Substitutions in a minibinder against an Acidimicrobiaceae cyclase

The target is a cyclase from an Acidimicrobiaceae bacterium.

Target sequence: MVQRATQSIVVAAAPSAVYSVVVDFDRYCDWVSDLKRIEVIERDDDGRALEVAFRAAAFGRSTKYALRYDYSQAPESLSWHQTWGDVTETMNGSYRFTGSLEVTTIVTYDLEVALAVPVPQFIQARASSRIQRHALVELKTRVEALS

Starting binder: NEEEEFDREIDEFFDAIAAVAGGSSVDSGSVFDFLNLLAPYVTEAENALIDSMSEREGFRLFLRILRRRIAEIDEDDEDEDVELVRAFLRVYRQ

Computed backbone of the complex, before any changes:
């Protein structure tokens, strides 16, 4: 079953500063805590990362997945869908950046997840919510440290 | 109250997953990898029953089933996945 959730966080930076961090995939391993490797598989004609493979590692184990990005609403929003994953069937989402006077941004994170194997639904929902909140907190911390 | 206590039990469940990971954050794809390790110990029929209950009752049944199934495995079994689940259950004592 697919779990869908939306959460927001306030970042003390302009929307362009937040967007710049979000699309700087080469730096993700510097601030995404369990991410061990990223690889840009494909770039669009403008050189933007179109498909990116990720490897997260914990417990002496690793999880691999790939996301394909949609820049049609950039830089106000960036969305993606999972093209493959070893533990998830679905991991789709989006960020939306709503700015105020170039000093703050509300980052709205929509996430849609389905696991490849059955696990009780409320546990999946709680895991997804924690993943979403944690990702927003790490993004906020990274962006505000750069400003 | 009982709702706040249940939320703490759930938070402790995920904190125990993180502790088994050696202090790395696991509020990411690694959490799903660990949850996939638990899947073999609960049947599809048991998951359907769990999902039909209140969250509190379902969670407690899930843990009871998991603990029973892990306890039935021979302690001489050197399966690394089983040892990870055992380590988790030692940390999470709810």
């Amino acid at each position: 079953m697919v779990q869908r959730a939306t959460q927001s966080i306030v970042v003390a930076a302009a929307p362009s500063a937040v967007y710049s961090v979000v699309v700087d995939f080469d730096r993700y391993c510097d601030w995404v805590s369990d991410l061990k490797r990223i690889e840009v598989i494909e770039r669009d004609d403008d050189g933007r990362a179109l498909e990116v493979a990720f490897r997260a590692a914990a417990f002496g184990r690793s999880t691999k997945y790939a996301l394909r990005y949609d820049y049609s609403q950039a830089p106000e929003s960036l969305s993606w869908h999972q093209t493959w994953g070893d533990v998830t069937e679905t991991m789709n989402g989006s960020y939306r950046f709503t700015g105020s006077l170039e000093v703050t941004t509300i980052v709205t994170y929509d996430l849609e997840v389905a696991l490849a194997v059955p696990v009780p639904q409320f546990i999946q929902a709680r895991a997804s919510s924690r993943i979403q909140r944690h990702a927003l907190v790490e993004l906020k911390t990274r962006v505000e440290a750069l400003s | 109250n009982e709702e706040e206590e249940f939320d703490r039990e759930i938070d402790e469940f995920f904190d125990a997953i993180a502790a088994v990971a050696g202090g790395s954050s696991v509020d990411s794809g690694s959490v799903f990898d660990f949850l996939n390790l638990l899947a073999p110990y609960v049947t599809e029929a048991e998951n359907a029953l769990i999902d039909s209950m209140s969250e509190r009752e379902g969670f407690r049944l899930f843990l009871r089933i998991l603990r029973r199934r892990i306890a039935e495995i021979d302690e001489d079994d050197e399966d690394e996945d089983v040892e990870l689940v055992r380590a988790f259950l030692r940390v999470y004592r709810q």

All structures and binding outcomes here are computed predictions, and none has been checked by experiment.

The first variant is D27->S, and predicted binding is unchanged. In a binder loop, D27 forms a salt bridge with target R130 and touches H134. Serine gives up both and lies against target D34, making a backbone hydrogen bond. Either the salt bridge is worth little or the new contact makes up for it. The starting design remains the baseline.

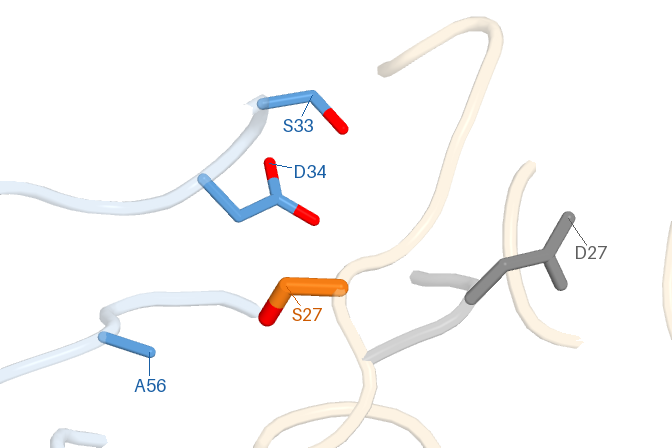
D27->S near target S33, D34 and A56, with the old binder laid onto the new pose, the old side chain in gray, the new one in orange and target residues in blue. The close-ups each come from a single predicted structure, whose polar contacts are dashed; only those that persist from model to model count as bonds in the text.

A21->S, in the binder's first helix, is predicted to be harmless. Alanine and serine both rest against target F59, so a small side chain seems to serve here with or without a hydroxyl. Binder S28 also picks up a backbone hydrogen bond to target D34, but there is no net benefit and the baseline stays.

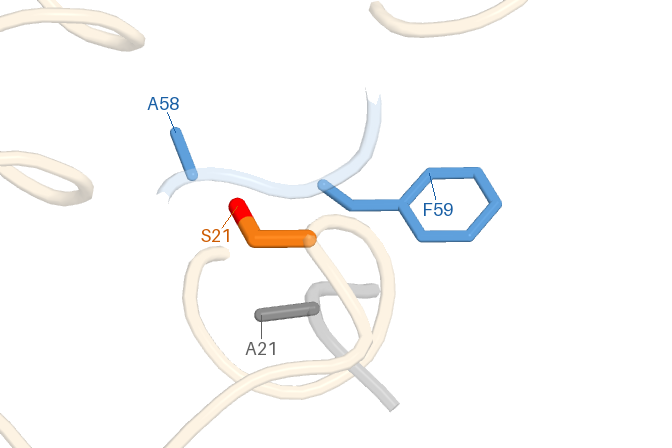
A21->S beside target A58 and F59.

With D7->E, also in the first helix, predicted binding holds steady. Glutamate keeps the salt bridge that aspartate makes with target R126, which suggests that the long, flexible arginine can meet an acid of either length. The substitution is not kept.

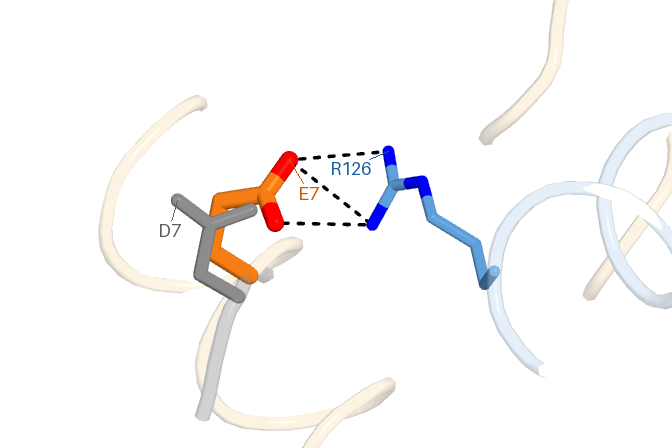
D7->E with target R126.

Combining L35->G and F62->Y gives a predicted loss. L35, in the binder's second helix, sits against target I123, whereas glycine only grazes V119. In the fourth helix, Y62 keeps the phenylalanine's contacts with target P120 and I123. Glycine is the likelier cause, since it removes a hydrophobic side chain and tends to destabilize helices, though the pair is not separated. Neither is adopted.

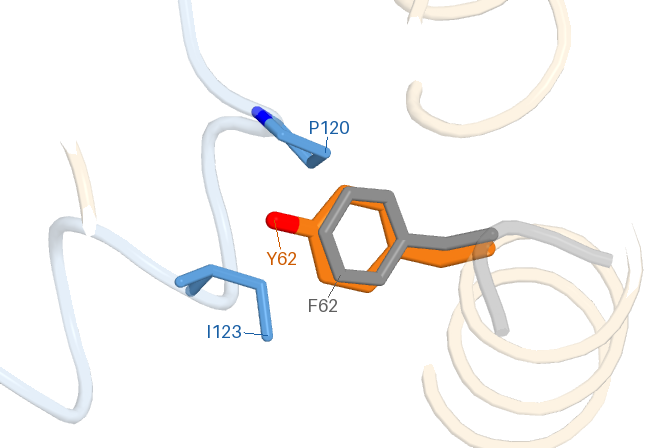
F62->Y beside target P120 and I123, in the variant that also carries L35->G.

When V31->I accompanies F62->Y, predicted binding is improved. V31, in the second helix, hardly reaches target A127 and I131, while isoleucine, one carbon larger, makes proper contact with I131. Y62 again lies against target P120 and I123. Better filling of a hydrophobic gap is a plausible explanation, but tyrosine may contribute too. Both substitutions enter the baseline.

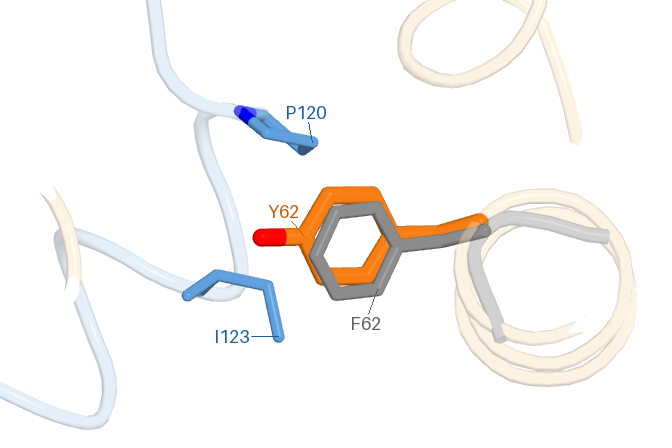
F62->Y beside target P120 and I123, in the variant that also carries V31->I.

The variant with V20->F, L35->K and I50->V shows a large predicted loss. In the baseline, these binder positions touch target F59, the L115 and I123 pair, and P120, respectively. The variant cannot be placed reliably on the target, so there are no new contacts to read. A charged lysine among hydrophobic side chains is a reasonable suspect, although the bulkier F20 and shorter V50 could also matter. All three are discarded.

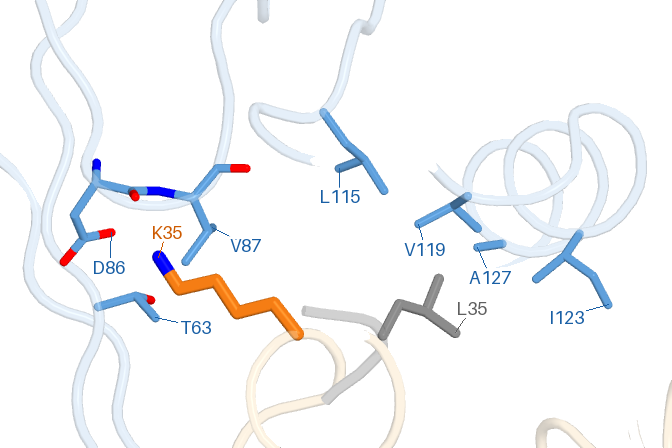
L35->K, with the variant laid onto the earlier design's pose, near target residues including L115, V119 and I123.

D33->N together with N36->D leaves predicted binding where it was. Both sit in the second helix. Binder D33 has a salt bridge to target R61 and touches T63 and V87, while the neutral asparagine contacts target F59 instead. At binder position 36, the contact moves from target V117 to V87. The R61 salt bridge therefore looks replaceable. The baseline does not change.

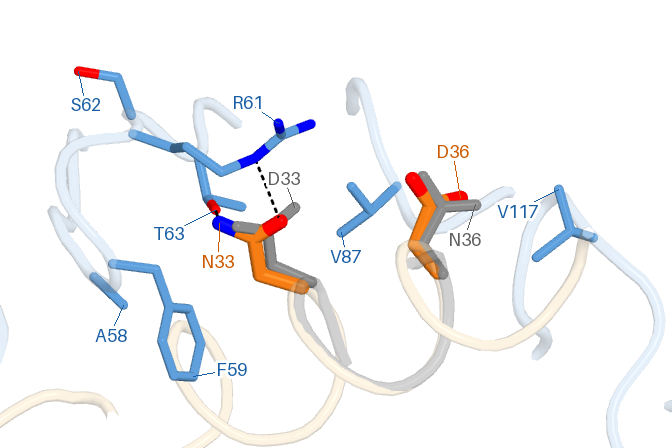
D33->N and N36->D among target residues including F59, R61, T63, V87 and V117.

Predicted binding is sharply reduced by A21->V, S30->V and I50->Q. Binder V21 adds target A58 to its F59 contact, and V30 settles against target D34 and A58, which serine only brushes. In the third helix, however, Q50 loses isoleucine's hold on target P120. Binder N47 and D51 also leave P120, and D51 loses its hydrogen bond to the target Q121 backbone. The polar glutamine may loosen this whole helix, though crowding by the valines is also possible. None is retained.

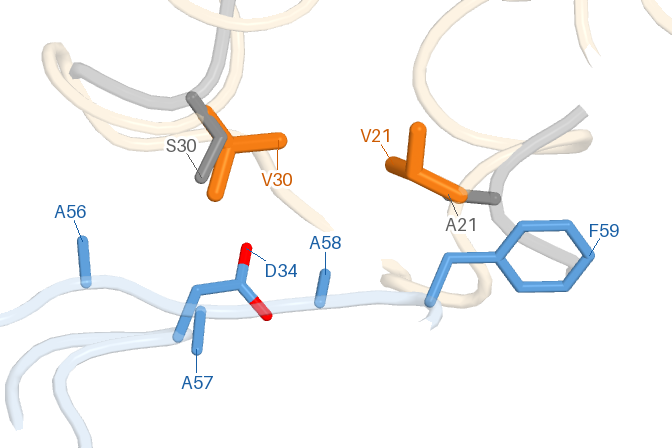
S30->V and A21->V beside target D34, A56, A57, A58 and F59.

G29->T is predicted to be helpful. Glycine, early in the second helix, makes no consistent contact, whereas threonine reaches target M91. Elsewhere, binder I10 gains target F122 and N36 gains V87, while Y62 loses I123. As the only substitution, threonine gets the credit, perhaps because it fills empty space and restricts a flexible backbone. It joins the baseline.

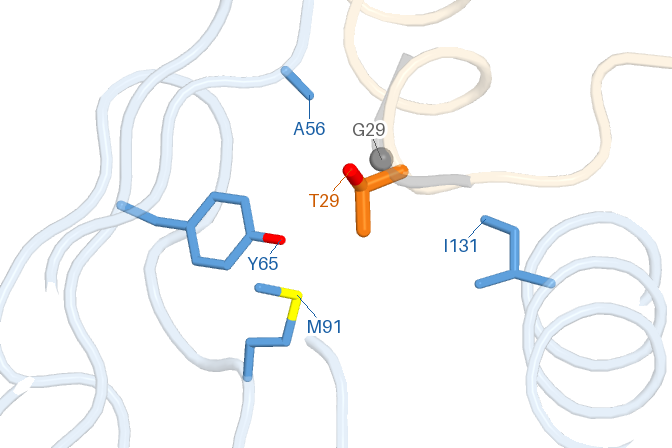
G29->T with target A56, Y65, M91 and I131.

The combination of V20->W, E55->A and L84->E is predicted to be harmful. Despite its size, binder W20 only skims target F59, as valine does. A55 still touches target F122 but cannot keep the salt bridge to R126. In the fifth helix, E84 forms a salt bridge with target R61 but gives up leucine's contact with target F59, which binder F34 loses as well. The new charge pair may be poor compensation for uncovering that aromatic ring. The baseline stands.

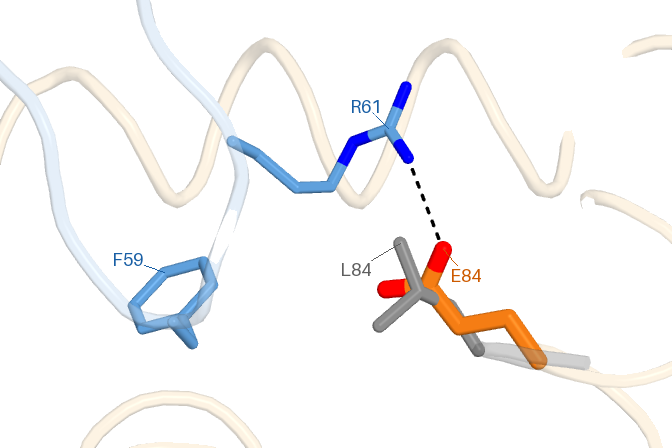
L84->E beside target F59 and R61.

A21->W, D51->Y and E55->Y together bring a steep drop in predicted binding. Binder W21 contacts target A58 and R61 instead of F59, and binder I17 and F34 also lose target F59. Y51 hydrogen-bonds to target Q121 but drops the bond to its backbone and the P120 contact. Y55 keeps target F122 without the R126 salt bridge. These large rings probably disturb the fit, though no single one can be blamed. They are not carried forward.

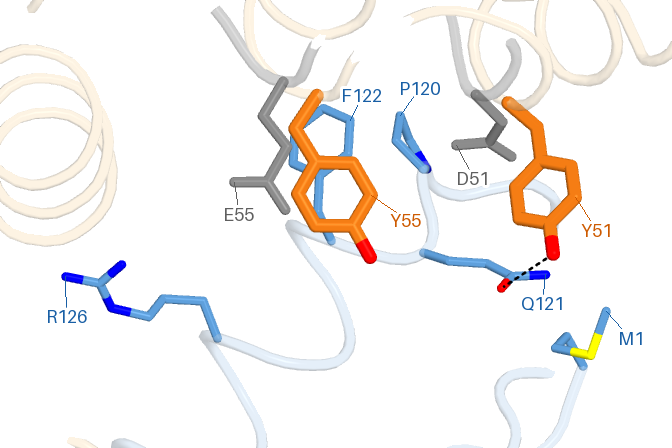
D51->Y and E55->Y near target P120, Q121, F122 and R126.

For E44->D with D51->E, both in the third helix, predicted binding is unchanged. Either acid at binder position 44 makes only glancing contact with target P118. E51 reproduces aspartate's contacts with target P120 and Q121, including the hydrogen bond to the backbone. Length appears to matter little for these acids, and the baseline is kept.

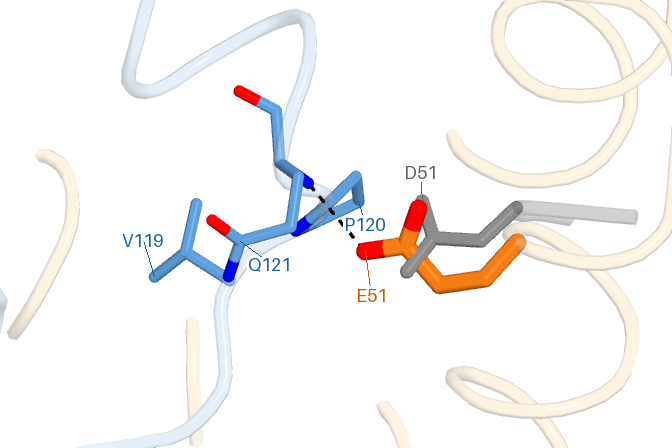
D51->E beside target V119, P120 and Q121.

I17->F, F32->T and A39->K are predicted to be very harmful as a set. Binder F17 keeps the contact with target F59, and K39 keeps V117 while adding P118. The bigger change is in the second helix, where F32 spans target T88, V113, L115 and I131 but threonine reaches only V87. Emptying this largely hydrophobic pocket is the most likely cause. Binder D27 also leaves target R130 and ends up near the like-charged D34. The set is dropped.

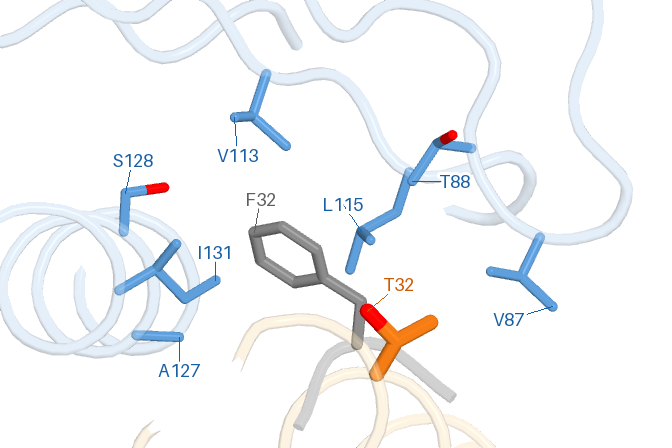
F32->T among target residues including V87, T88, V113, L115 and I131.

The variant with S30->P, L35->I and F59->L shows neither a predicted gain nor a loss. Binder P30 trades serine's hydrogen bond to target D34 for contacts with A56 through F59 and with T63. Proline is often tolerated this near the start of a helix. I35 keeps leucine's contacts with target V119 and I123. In the binder's fourth helix, L59 retains target F122 but loses I123. The exchanges seem to balance, and the baseline stays.

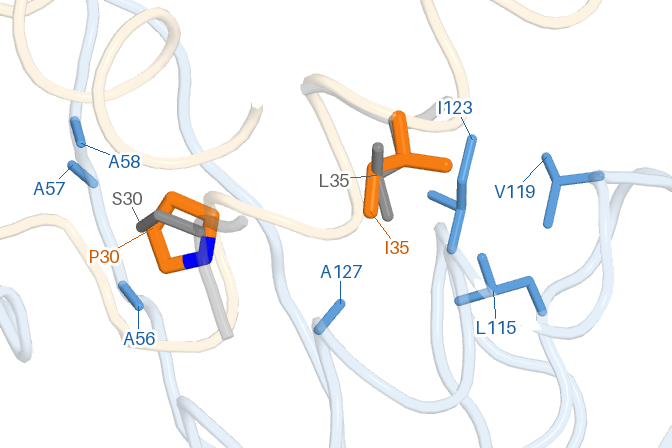
S30->P and L35->I near target residues including A56, A57, A58, V119 and I123.

F32->L, D33->I and F59->L produce a predicted gain. Binder L32 loses target V113 but still reaches T88, L115 and I131, so the pocket stays occupied. I33 replaces the salt bridge to target R61 with nonpolar contact across A58, F59, R61 and T63. Binder L59 again rests on target F122, and binder F6 gains F122 and R126. Meanwhile, binder D15 and D27 lose target R130. The broader coverage by I33 is an attractive explanation, but no variant isolates it. All three enter the baseline.

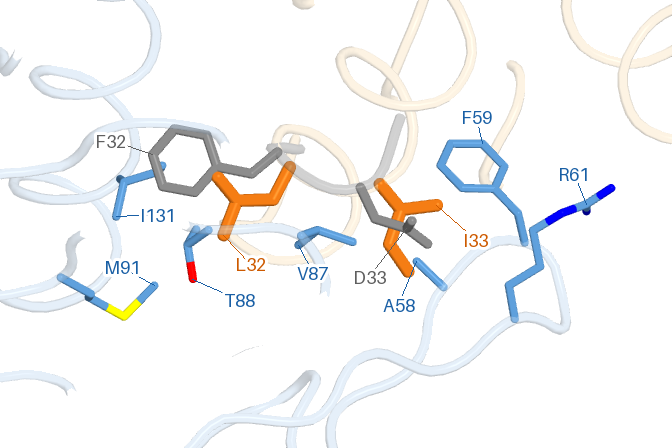
F32->L and D33->I among target residues including A58, F59, R61, T88 and I131.

That baseline is the best design overall, carrying G29->T, V31->I, F32->L, D33->I, F59->L and F62->Y. Its predicted binding is greatly improved over the start, and its interface is modelled with confidence. In this complex, binder T29 hydrogen-bonds to target D34 and lies along A56 through A58 rather than against M91.

Final binder: NEEEEFDREIDEFFDAIAAVAGGSSVDSTSILIFLNLLAPYVTEAENALIDSMSEREGLRLYLRILRRRIAEIDEDDEDEDVELVRAFLRVYRQ

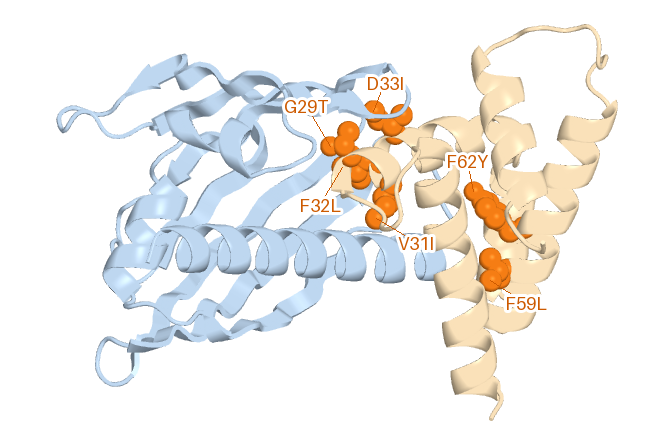
The whole final complex, with the target in pale blue, the binder in pale orange and side chains that differ from the start as orange spheres.

For this target, the predictions favor a mostly hydrophobic interface centered on the binder's second helix. They favor threonine over glycine at 29, isoleucine at 31 against target I131, and leucine or phenylalanine at 32 in the pocket by L115 and I131. Isoleucine suits 33 beside target F59 and R61, and leucine or isoleucine suits 35 against I123. Around this core, the best design covers target F59 with binder V20, A21, F34 and L84, and the P120 to I123 stretch with binder I50, L59 and Y62.

Acids suit the binder's polar contacts, with 7 facing target R126, 11 facing R130, 81 facing R61 and 51 bonding to the Q121 backbone, though the salt bridges from 27 and 33 look expendable. The predictions argue against glycine or lysine at 35, threonine at 32, glutamine at 50, glutamate at 84 and large aromatics at 20, 21, 51 and 55. Each of those appears only in combination with other substitutions, so the case against any one of them remains an inference.